A lone tryptophan sits in the binding site of this target, a helix-turn-helix transcriptional regulator from an unclassified Pseudoxanthomonas. It shares the site with a set of mostly nonpolar side chains, while further along its own helix the surface becomes rich in lysine and arginine.

The target sequence: MRSVIRAMTYIESNFREPVTLDDVARIACASKFHFARIFREQIGMSPMQYVRWRRVLEAKRMLRAGRNPLATIALNLGYFDHSHFSRSFRSFTGMGPHQYLLAAQRTRRERGG

The starting design, a minibinder of 63 residues: PSRPPRRALRRAFAPVIEVLSRVLSLSASDPDDSEEEIDDAEDELLRALEDLARAARKVQRSR

Predicted starting complex, target first:
């Protein structure tokens, strides 16, 4: 429990920058293999999967806010380029970030009036 | 004192796990019926994570 809490708070502060399993395990004060098992048991995914997913969640938030071009979102979240961002986003959401933006805008108009 | 920083940190973690479980459960269901629910639950998760981070900073400050 304590090691997972440390990991989650570290990832929350650092997910926009490069994060390694070594770094997260060190912050959690545990060996890599023991930590990865406990994290998956508690969270439902590996630590590095969680980092990538957390970035996609932030991308969704930024897309819904509508303030940033896709390329800017990709760079702000530590992706190498737009293509890398699009592949990662699709792997977690099933759609591209532009497709998600259009769907989110349509839903907002329908609910808002 | 019933609210030391370390206990507040553990309290902030429980909602994170609860909401995360709901997000993962919704993601495993029919995507057509749950896309809006997933986005809403993910936003709730982001708020719970902010609370956790705030509590963690209090633990660091109290050392």
């Amino acid at each position: 429990m304590r090691s997972v809490i440390r990991a989650m708070t570290y990832i929350e502060s650092n997910f926009r920058e490069p994060v390694t399993l070594d770094d997260v395990a060190r912050i959690a004060c545990a060996s890599k293999f023991h930590f990865a098992r406990i994290f998956r048991e508690q969270i439902g995914m590996s630590p590095m999967q969680y980092v990538r997913w957390r970035r996609v969640l932030e991308a969704k938030r930024m897309l819904r806010a509508g303030r940033n071009p896709l390329a800017t979102i990709a760079l702000n979240l530590g992706y190498f380029d737009h293509s890398h961002f699009s592949r990662s986003f699709r792997s977690f959401t099933g759609m591209g970030p532009h497709q998600y933006l259009l769907a989110a805008q349509r839903t907002r108009r329908e609910r808002g009036g | 004192p019933s609210r030391p920083p370390r206990r507040a940190l553990r309290r902030a973690f429980a909602p994170v796990i609860e909401v995360l479980s709901r997000v993962l459960s919704l993601s495993a269901s029919d995507p057509d019926d749950s896309e809006e629910e997933i986005d809403d639950a993910e936003d709730e998760l982001l708020r719970a994570l902010e609370d956790l981070a705030r509590a963690a900073r209090k633990v660091q400050r109290s050392r």

Every structure and every effect on binding described here was computed, a judgment drawn from a predicted interface, and none was measured.

The binder began with two helices against the target. On the first, L9 and F13 covered the target's N-terminal residues, while L20 and V23 leaned on the tryptophan, W53. On the second, L45 also met target W53, and E36, D39, E42, D43 and E50 paired with basic target side chains. Each trial edited the best design so far, called the baseline, and was compared with it. Edits always refer to binder residues.

In the first trial, V16L/I17F/L20F/E36A was predicted to be strongly unfavorable for binding. Binder L20 had rested on target I43 and W53, and the phenylalanine reached M8 and Y50 as well. The new F17 lay against target M1 and Q42, while position 16 still only grazed M8. Alanine at 36 gave up a salt bridge to target R111, and binder L49 left target E12. Enlarging three neighboring side chains may have disturbed the seating of the helices, although no single edit could be blamed.

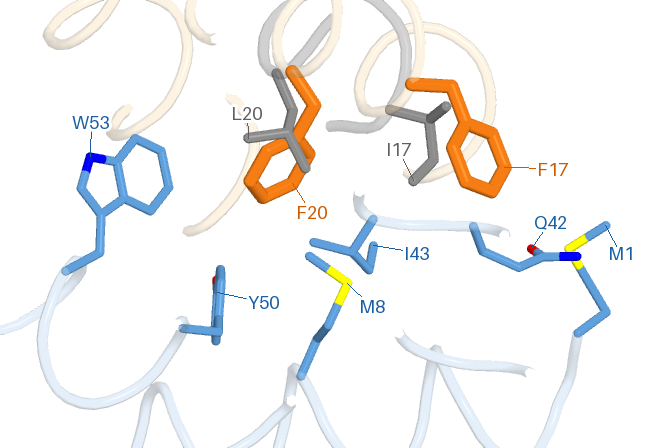
L20F and I17F near target M1, M8, Q42, I43, Y50 and W53, with old side chains gray, new ones orange and target residues blue. Only one of the repeated predictions is pictured each time, with dashes for its possible hydrogen bonds; some don't hold up in repeat predictions, and the text doesn't count them.

When it came to R10E/V19A/D39I/L46F, modelled binding stayed about where it was. Binder E10 found a salt bridge with target R2, and position 19 remained out of contact. Isoleucine at 39 exchanged the aspartate's salt bridge to target K60 and hydrogen bond to Y100 for packing against R64, whose charged partner switched from binder D43 to E42. Binder F46 covered target R54, L57 and R61, as leucine had. Gains and losses may have cancelled, and the starting design remained the baseline.

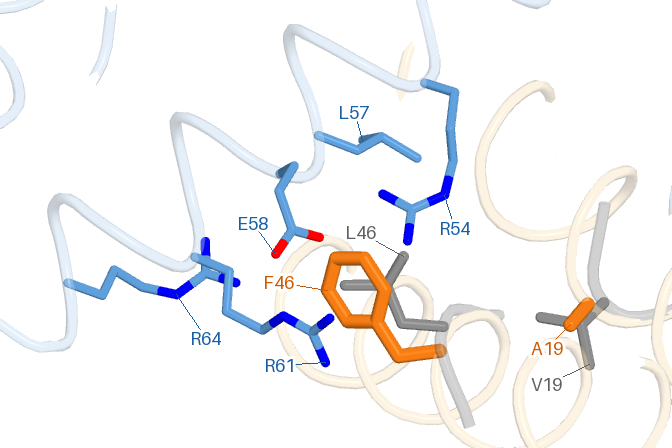
L46F and V19A, with target R54, L57, E58, R61 and R64.

Following F13I/L49I/E50Y/A53K, the complex showed severely impaired binding in the prediction. Binder F13 had been nestled among target M1, V4, I5 and M8, and binder E50 had paired with target R61. Binder L49 and, faintly, A53 had touched target E12. The edited binder could not be placed reliably, so there were no new contacts to interpret. Loss of the aromatic ring was one plausible cause among several.

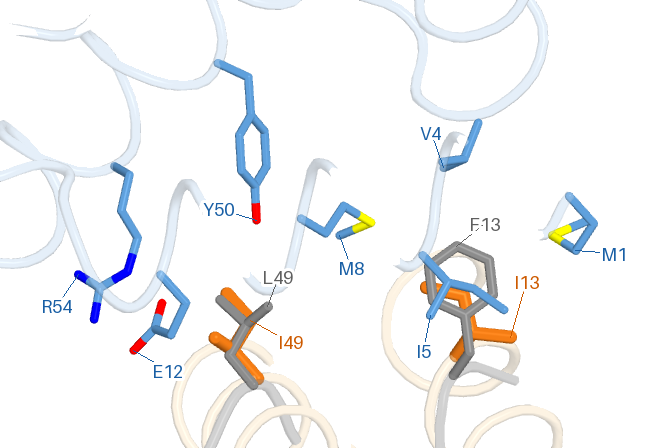
F13I and L49I, with target M1, V4, I5, M8 and E12.

The sequence containing L20I/D43S/L49R was expected to bind far more loosely. The edits altered the leucine lying on target I43 and W53, removed the acid paired with target R64, and put a long, charged side chain in place of the leucine beside target E12. Arginine might seem a natural partner for that glutamate, but no dependable arrangement of the two proteins emerged, and the cause remained open.

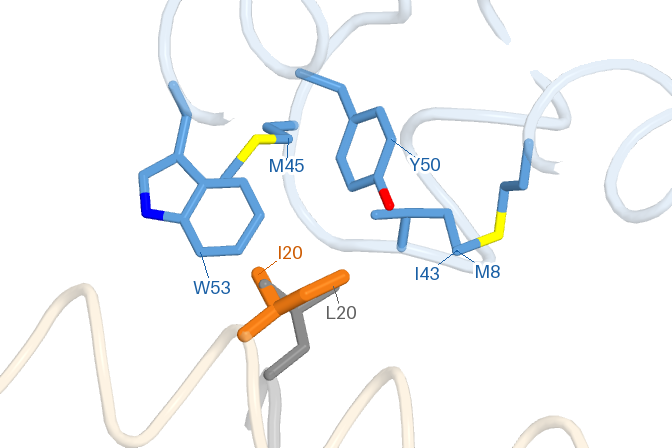
L20I among target M8, I43, M45, Y50 and W53.

F13Y/E50Y/L52T was computed to be highly unfavorable for binding. It added a hydroxyl to the ring facing the target's nonpolar N-terminal patch, removed the charge that met target R61, and shortened the residue resting on target T9. Burying a hydroxyl without a hydrogen-bonding partner is generally costly, but with the binder's position again uncertain, that explanation was only a conjecture.

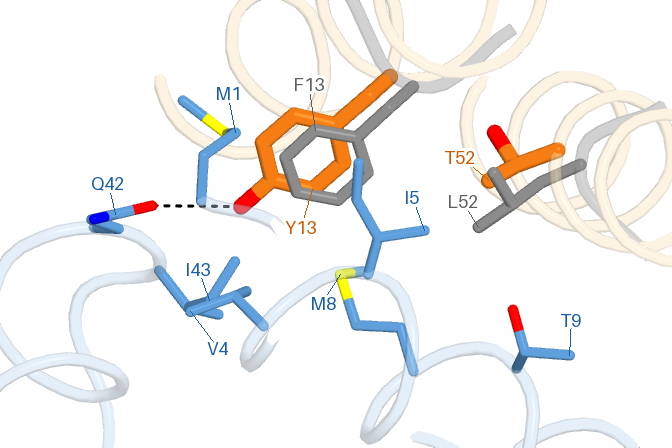
F13Y and L52T, with target M1, V4, I5, M8 and T9.

As for E36Q alone, predicted binding hardly moved. The glutamate had lain against target R111 in a salt bridge, whereas the glutamine made no lasting contact. That ion pair apparently contributed little, as is common where water competes for both charges. The edit was not kept.

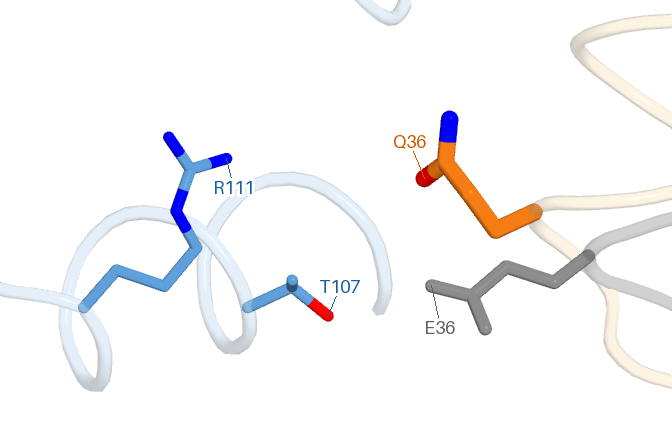
E36Q beside target T107 and R111.

Following A53M, the modelled complex showed improved binding. Alanine had only brushed target E12, whereas methionine extended over both T9 and E12. Its long, flexible side chain probably filled space left open against the target's first helix, where even polar residues offer methyl and methylene groups for packing. Binder L46 lost its contact with target R61, yet the balance was favorable and A53M entered the baseline.

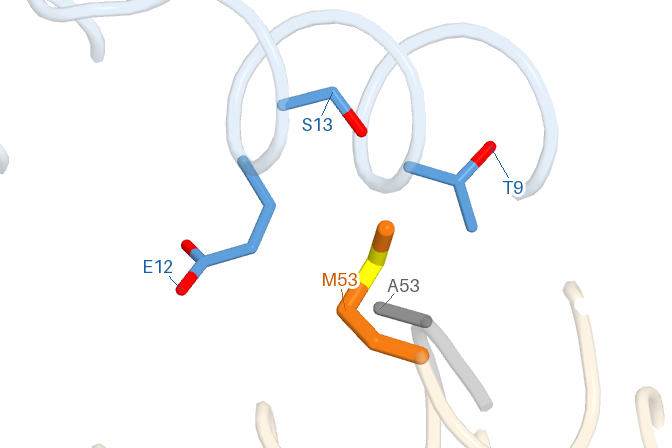
A53M beside target T9, E12 and S13.

The sequence containing L9I/L20F/M53R was predicted to bind much more loosely. Binder I9 scarcely reached target I5, on which leucine had rested, and arginine at 53 kept target E12 but lost T9. Binder F20 added target M45 and Y50 to its contacts, while binder V23 came off target W53, L24 came off M45, and D39 lost its bridge to K60. Phenylalanine at 20 had again gained contacts as others disappeared, which suggested crowding without proving it.

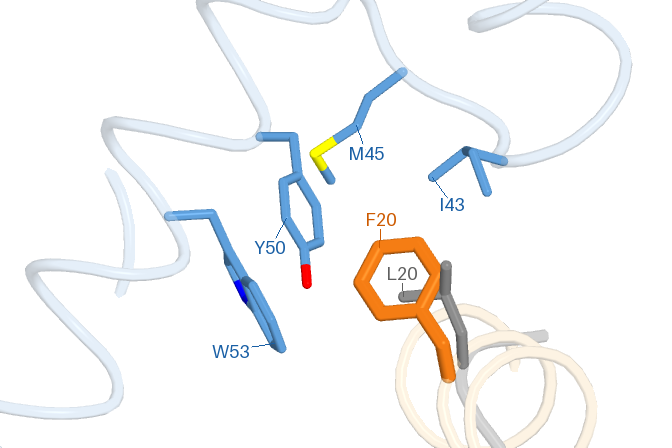
L20F among target I43, M45, Y50 and W53.

L46F by itself was neutral for computed binding. In this baseline the leucine lay only on target L57, and the ring spread onto R54 and R61 too. Binder L20 gained target Y50, L24 gained W53 and E42 bridged to R64, while binder D39 stopped packing against target Y100. The wider footprint brought no evident advantage, and leucine stayed.

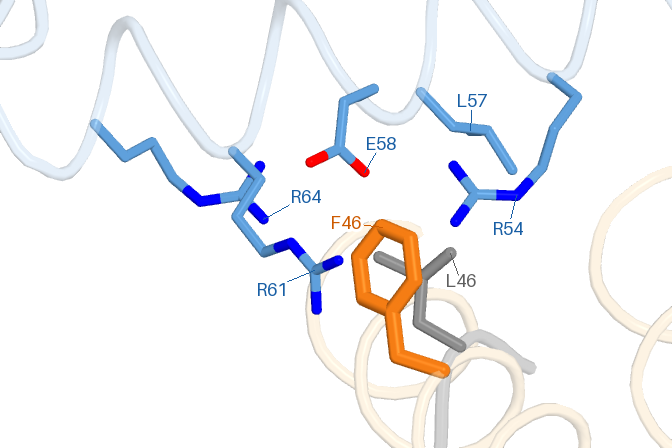
L46F with target R54, L57, E58, R61 and R64.

When it came to I17V/E35L/D39I/L46F, predicted binding got better. Binder E35 had merely skimmed target M95, but leucine settled on A103 and A104, small nonpolar residues suited to a hydrocarbon partner. Binder I39 again traded target K60 and Y100 for R64, F46 lay on target L57 and R61, and position 17 remained marginal. Because D39I and L46F had appeared in a neutral combination, the new packing at 35 was an attractive explanation, though it was not tested alone. All four edits were carried forward.

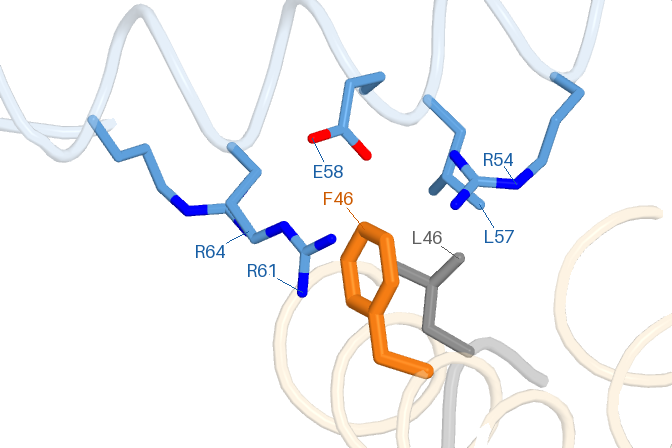
L46F alongside target R54, L57, E58, R61 and R64.

Following L9R/D32G/E36Q/S62A, the complex showed essentially unchanged binding in the model. Arginine at 9 preserved the leucine's contact with target I5, presumably through its aliphatic stem, but brought a positive charge near target R6. Binder Q36 stayed against target T107 and R111 without the salt bridge. Positions 32 and 62 had no stable partner on the target before or after, and the baseline stood.

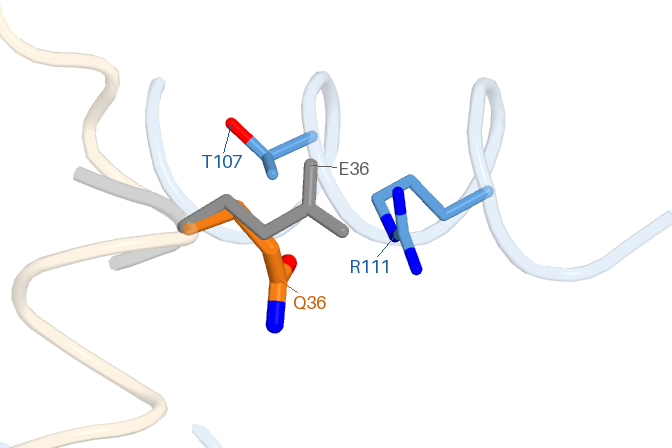
E36Q next to target T107 and R111.

The sequence containing F13D was computed to bind far more loosely. The phenylalanine had gathered target M1, V4, I5, M8 and I43 around its ring, and aspartate held none of them. The damage spread, with binder L9 leaving target I5 and binder L52 and A56 leaving target T9. This single edit marked F13 as a likely anchor for that end of both binder helices. A short, charged side chain is poorly equipped to fill a nonpolar hollow and costly to strip of water.

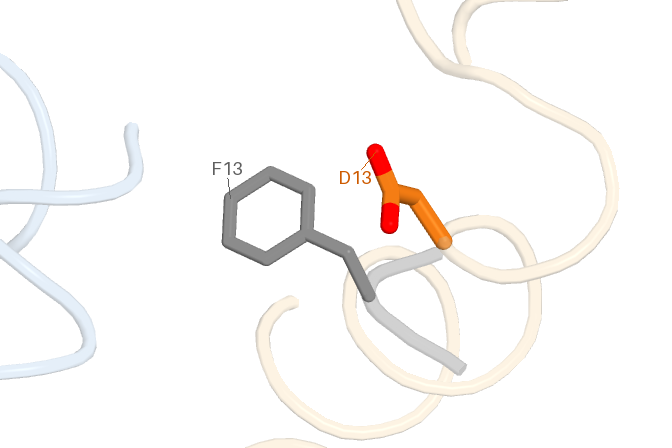
F13D, with the old binder laid onto the new pose and no target residue near enough to be drawn.

R6E/L9R/A56D was predicted to be favorable for binding. Binder position 6, previously out of contact, now brought a glutamate just within reach of target R2. Binder R9 kept target I5 despite the nearby charge of target R6, and D56 rested on target T9 as alanine had. Elsewhere, binder R10 gained target I5, while binder E36 lost target R111 and approached the acidic E110. The added acids may have suited the target's basic N-terminal helix, but the contacts did not clearly explain the gain. The three edits joined the baseline together.

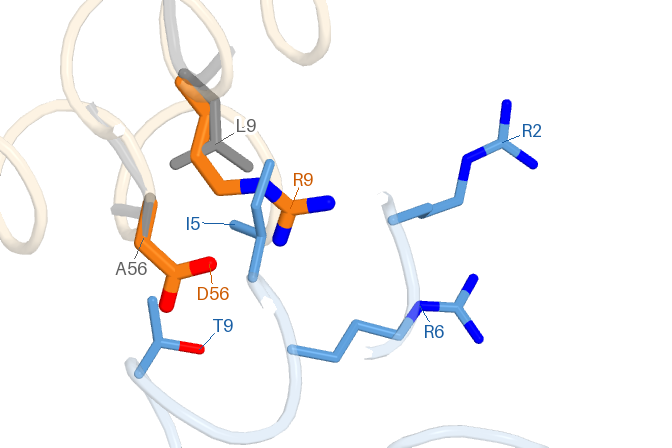
L9R and A56D, with target R2, I5, R6 and T9.

With R10E/L20I/P31S, modelled binding stayed roughly level. Binder E10 lay on target I5 as the arginine had, and position 31 remained clear of the target. Isoleucine at 20 kept target W53 and exchanged Y50 for I43. An aliphatic residue of the same size thus seemed acceptable there, which shifted suspicion for the earlier L20I/D43S/L49R result toward its other two edits. The baseline did not change.

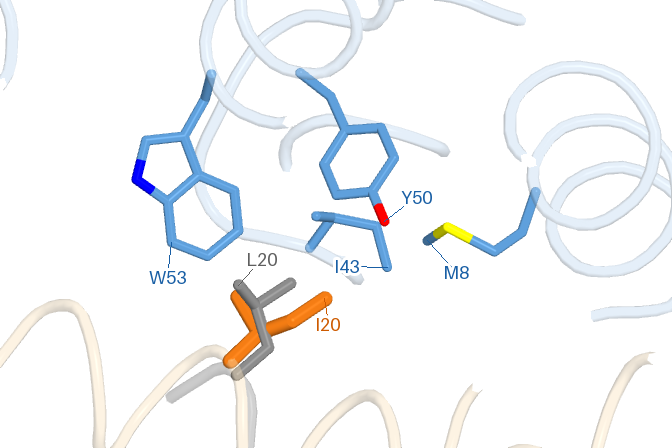
L20I among target M8, I43, Y50 and W53.

Following E42Q, the predicted complex showed greatly impaired binding. Binder E42 had lain against target L57 and K60 and formed salt bridges with K60 and R64. Glutamine, nearly identical in shape but uncharged, retained only the contact with L57. The negative charge between those basic residues therefore appeared to be what mattered. Binder E36 regained its bridge to target R111 without making up the loss, a sign of how unequal salt bridges can be.

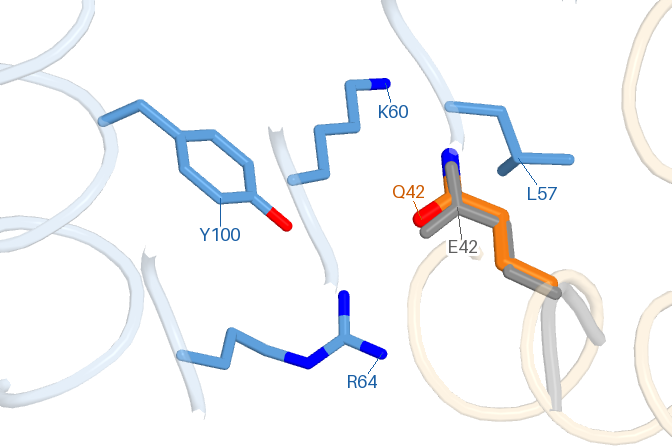
E42Q with target L57, K60, R64 and Y100.

The sequence containing R9W/R10A/L35P/F46Y was expected to bind more loosely. Binder W9 spread from target I5 onto R2 and R6, and Y46 added hydrogen bonds to target R54 and E58 while keeping L57 and R61. Against this, binder A10 nearly lost target I5, and proline at 35 gave up target A103. Proline also lacks the backbone hydrogen-bond donor that a helix uses, so it may have unsettled the second helix, but the four effects could not be separated.

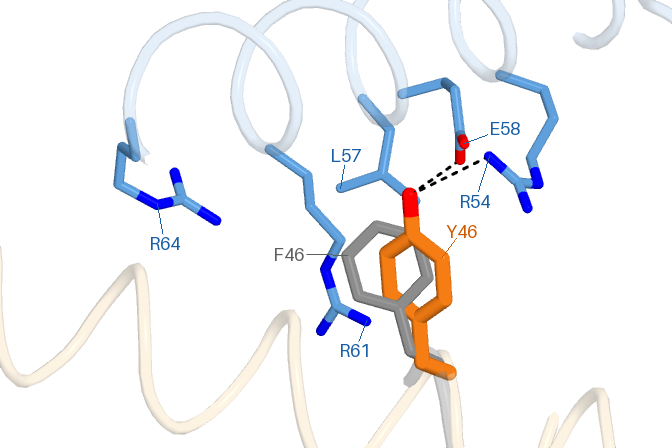
F46Y with target R54, L57, E58, R61 and R64.

S2A/E6G/L20A/L49N was modelled as very unfavorable for binding. Binder positions 2 and 6 lost their faint contact with target R2. Alanine at 20 still touched target W53 but no longer reached Y50, and binder F46 came away from target L57. Asparagine at 49 stayed on target E12 and added a hydrogen bond, while binder D43 gained a bridge to target R61. These polar contacts probably could not repay the loss of two leucines' nonpolar bulk, and glycine may also have loosened the first helix.

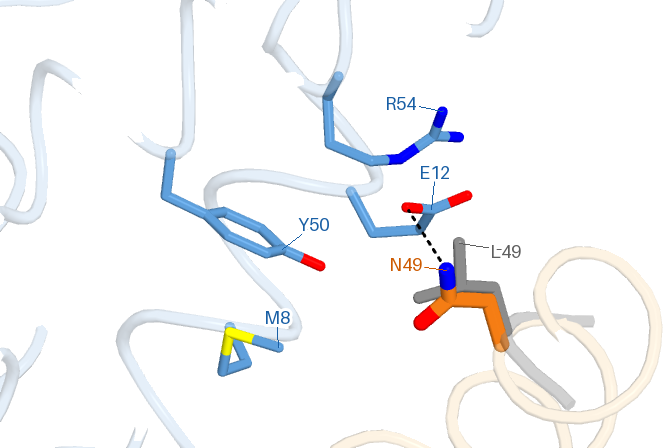
L49N among target M8, E12, Y50 and R54.

When it came to P15V/S29G/E36Q, computed binding remained much as it was. Binder positions 15 and 29 made no persistent target contact in either form. Glutamine at 36 removed the like-charge encounter with target E110, but its hold on target T107 faded to a light touch shared with R108 and R111. Binder L49 picked up target R54 to no apparent benefit, and the edits were not retained.

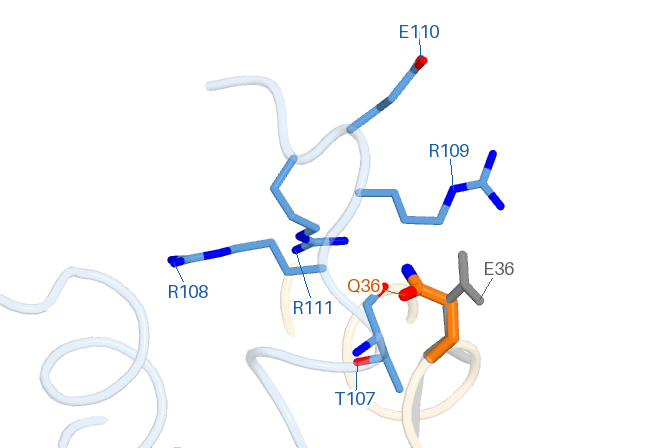
E36Q near target residues T107 through R111.

Following E36Q alone on this baseline, the complex showed practically unchanged predicted binding. The glutamine lay against target T107 and R111, where glutamate had touched T107 and sat close to E110. Removing this charge had now made little difference whether its neighbor was attractive or repulsive, as would be expected at a solvent-exposed edge.

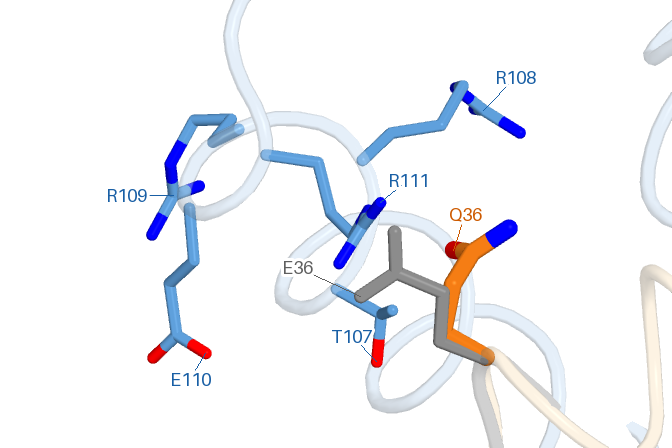
E36Q with target T107, R108, R109, E110 and R111.

The best design overall was therefore the baseline established by R6E/L9R/A56D. It differed from the start by R6E/L9R/I17V/E35L/D39I/L46F/A53M/A56D, had a confidently modelled interface, and was predicted to bind far better than the starting design.

Its sequence: PSRPPERARRRAFAPVVEVLSRVLSLSASDPDDSLEEIIDAEDELFRALEDLMRADRKVQRSR

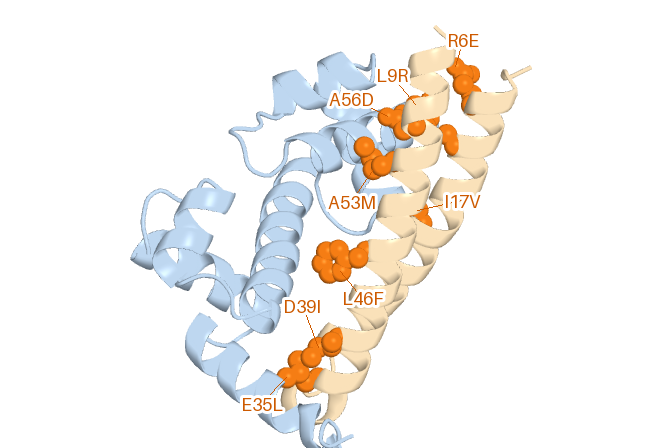
The whole final complex, with the target pale blue, the binder pale orange and side chains that differ from the start as orange spheres.

The predictions most clearly favored two features in a binder for this target: a phenylalanine at 13 to fill the patch formed by target M1, V4, I5 and M8, and a glutamate at 42 to pair with target K60 and R64. Between them, the best design surrounded target W53 with aliphatic residues at binder positions 20, 23, 24 and 45. Methionine at binder position 53, reaching target T9 and E12, was the only edit that helped by itself. Nonpolar residues at binder 35 and 39, and acids at 6 and 56, were favored as parts of groups. Position 46 accepted leucine or phenylalanine over target L57, and position 36 accepted glutamate or glutamine.

The predictions argued against putting an acid at binder position 13 or removing the charge at 42. With less certainty, since these edits came with others, they also disfavored isoleucine or tyrosine at 13, a much larger or smaller residue at 20, proline at 35, tyrosine at 50, and the replacements tried for L49. They favored medium-sized aliphatic side chains around the tryptophan, and gave no reward for added bulk that came with lost packing elsewhere.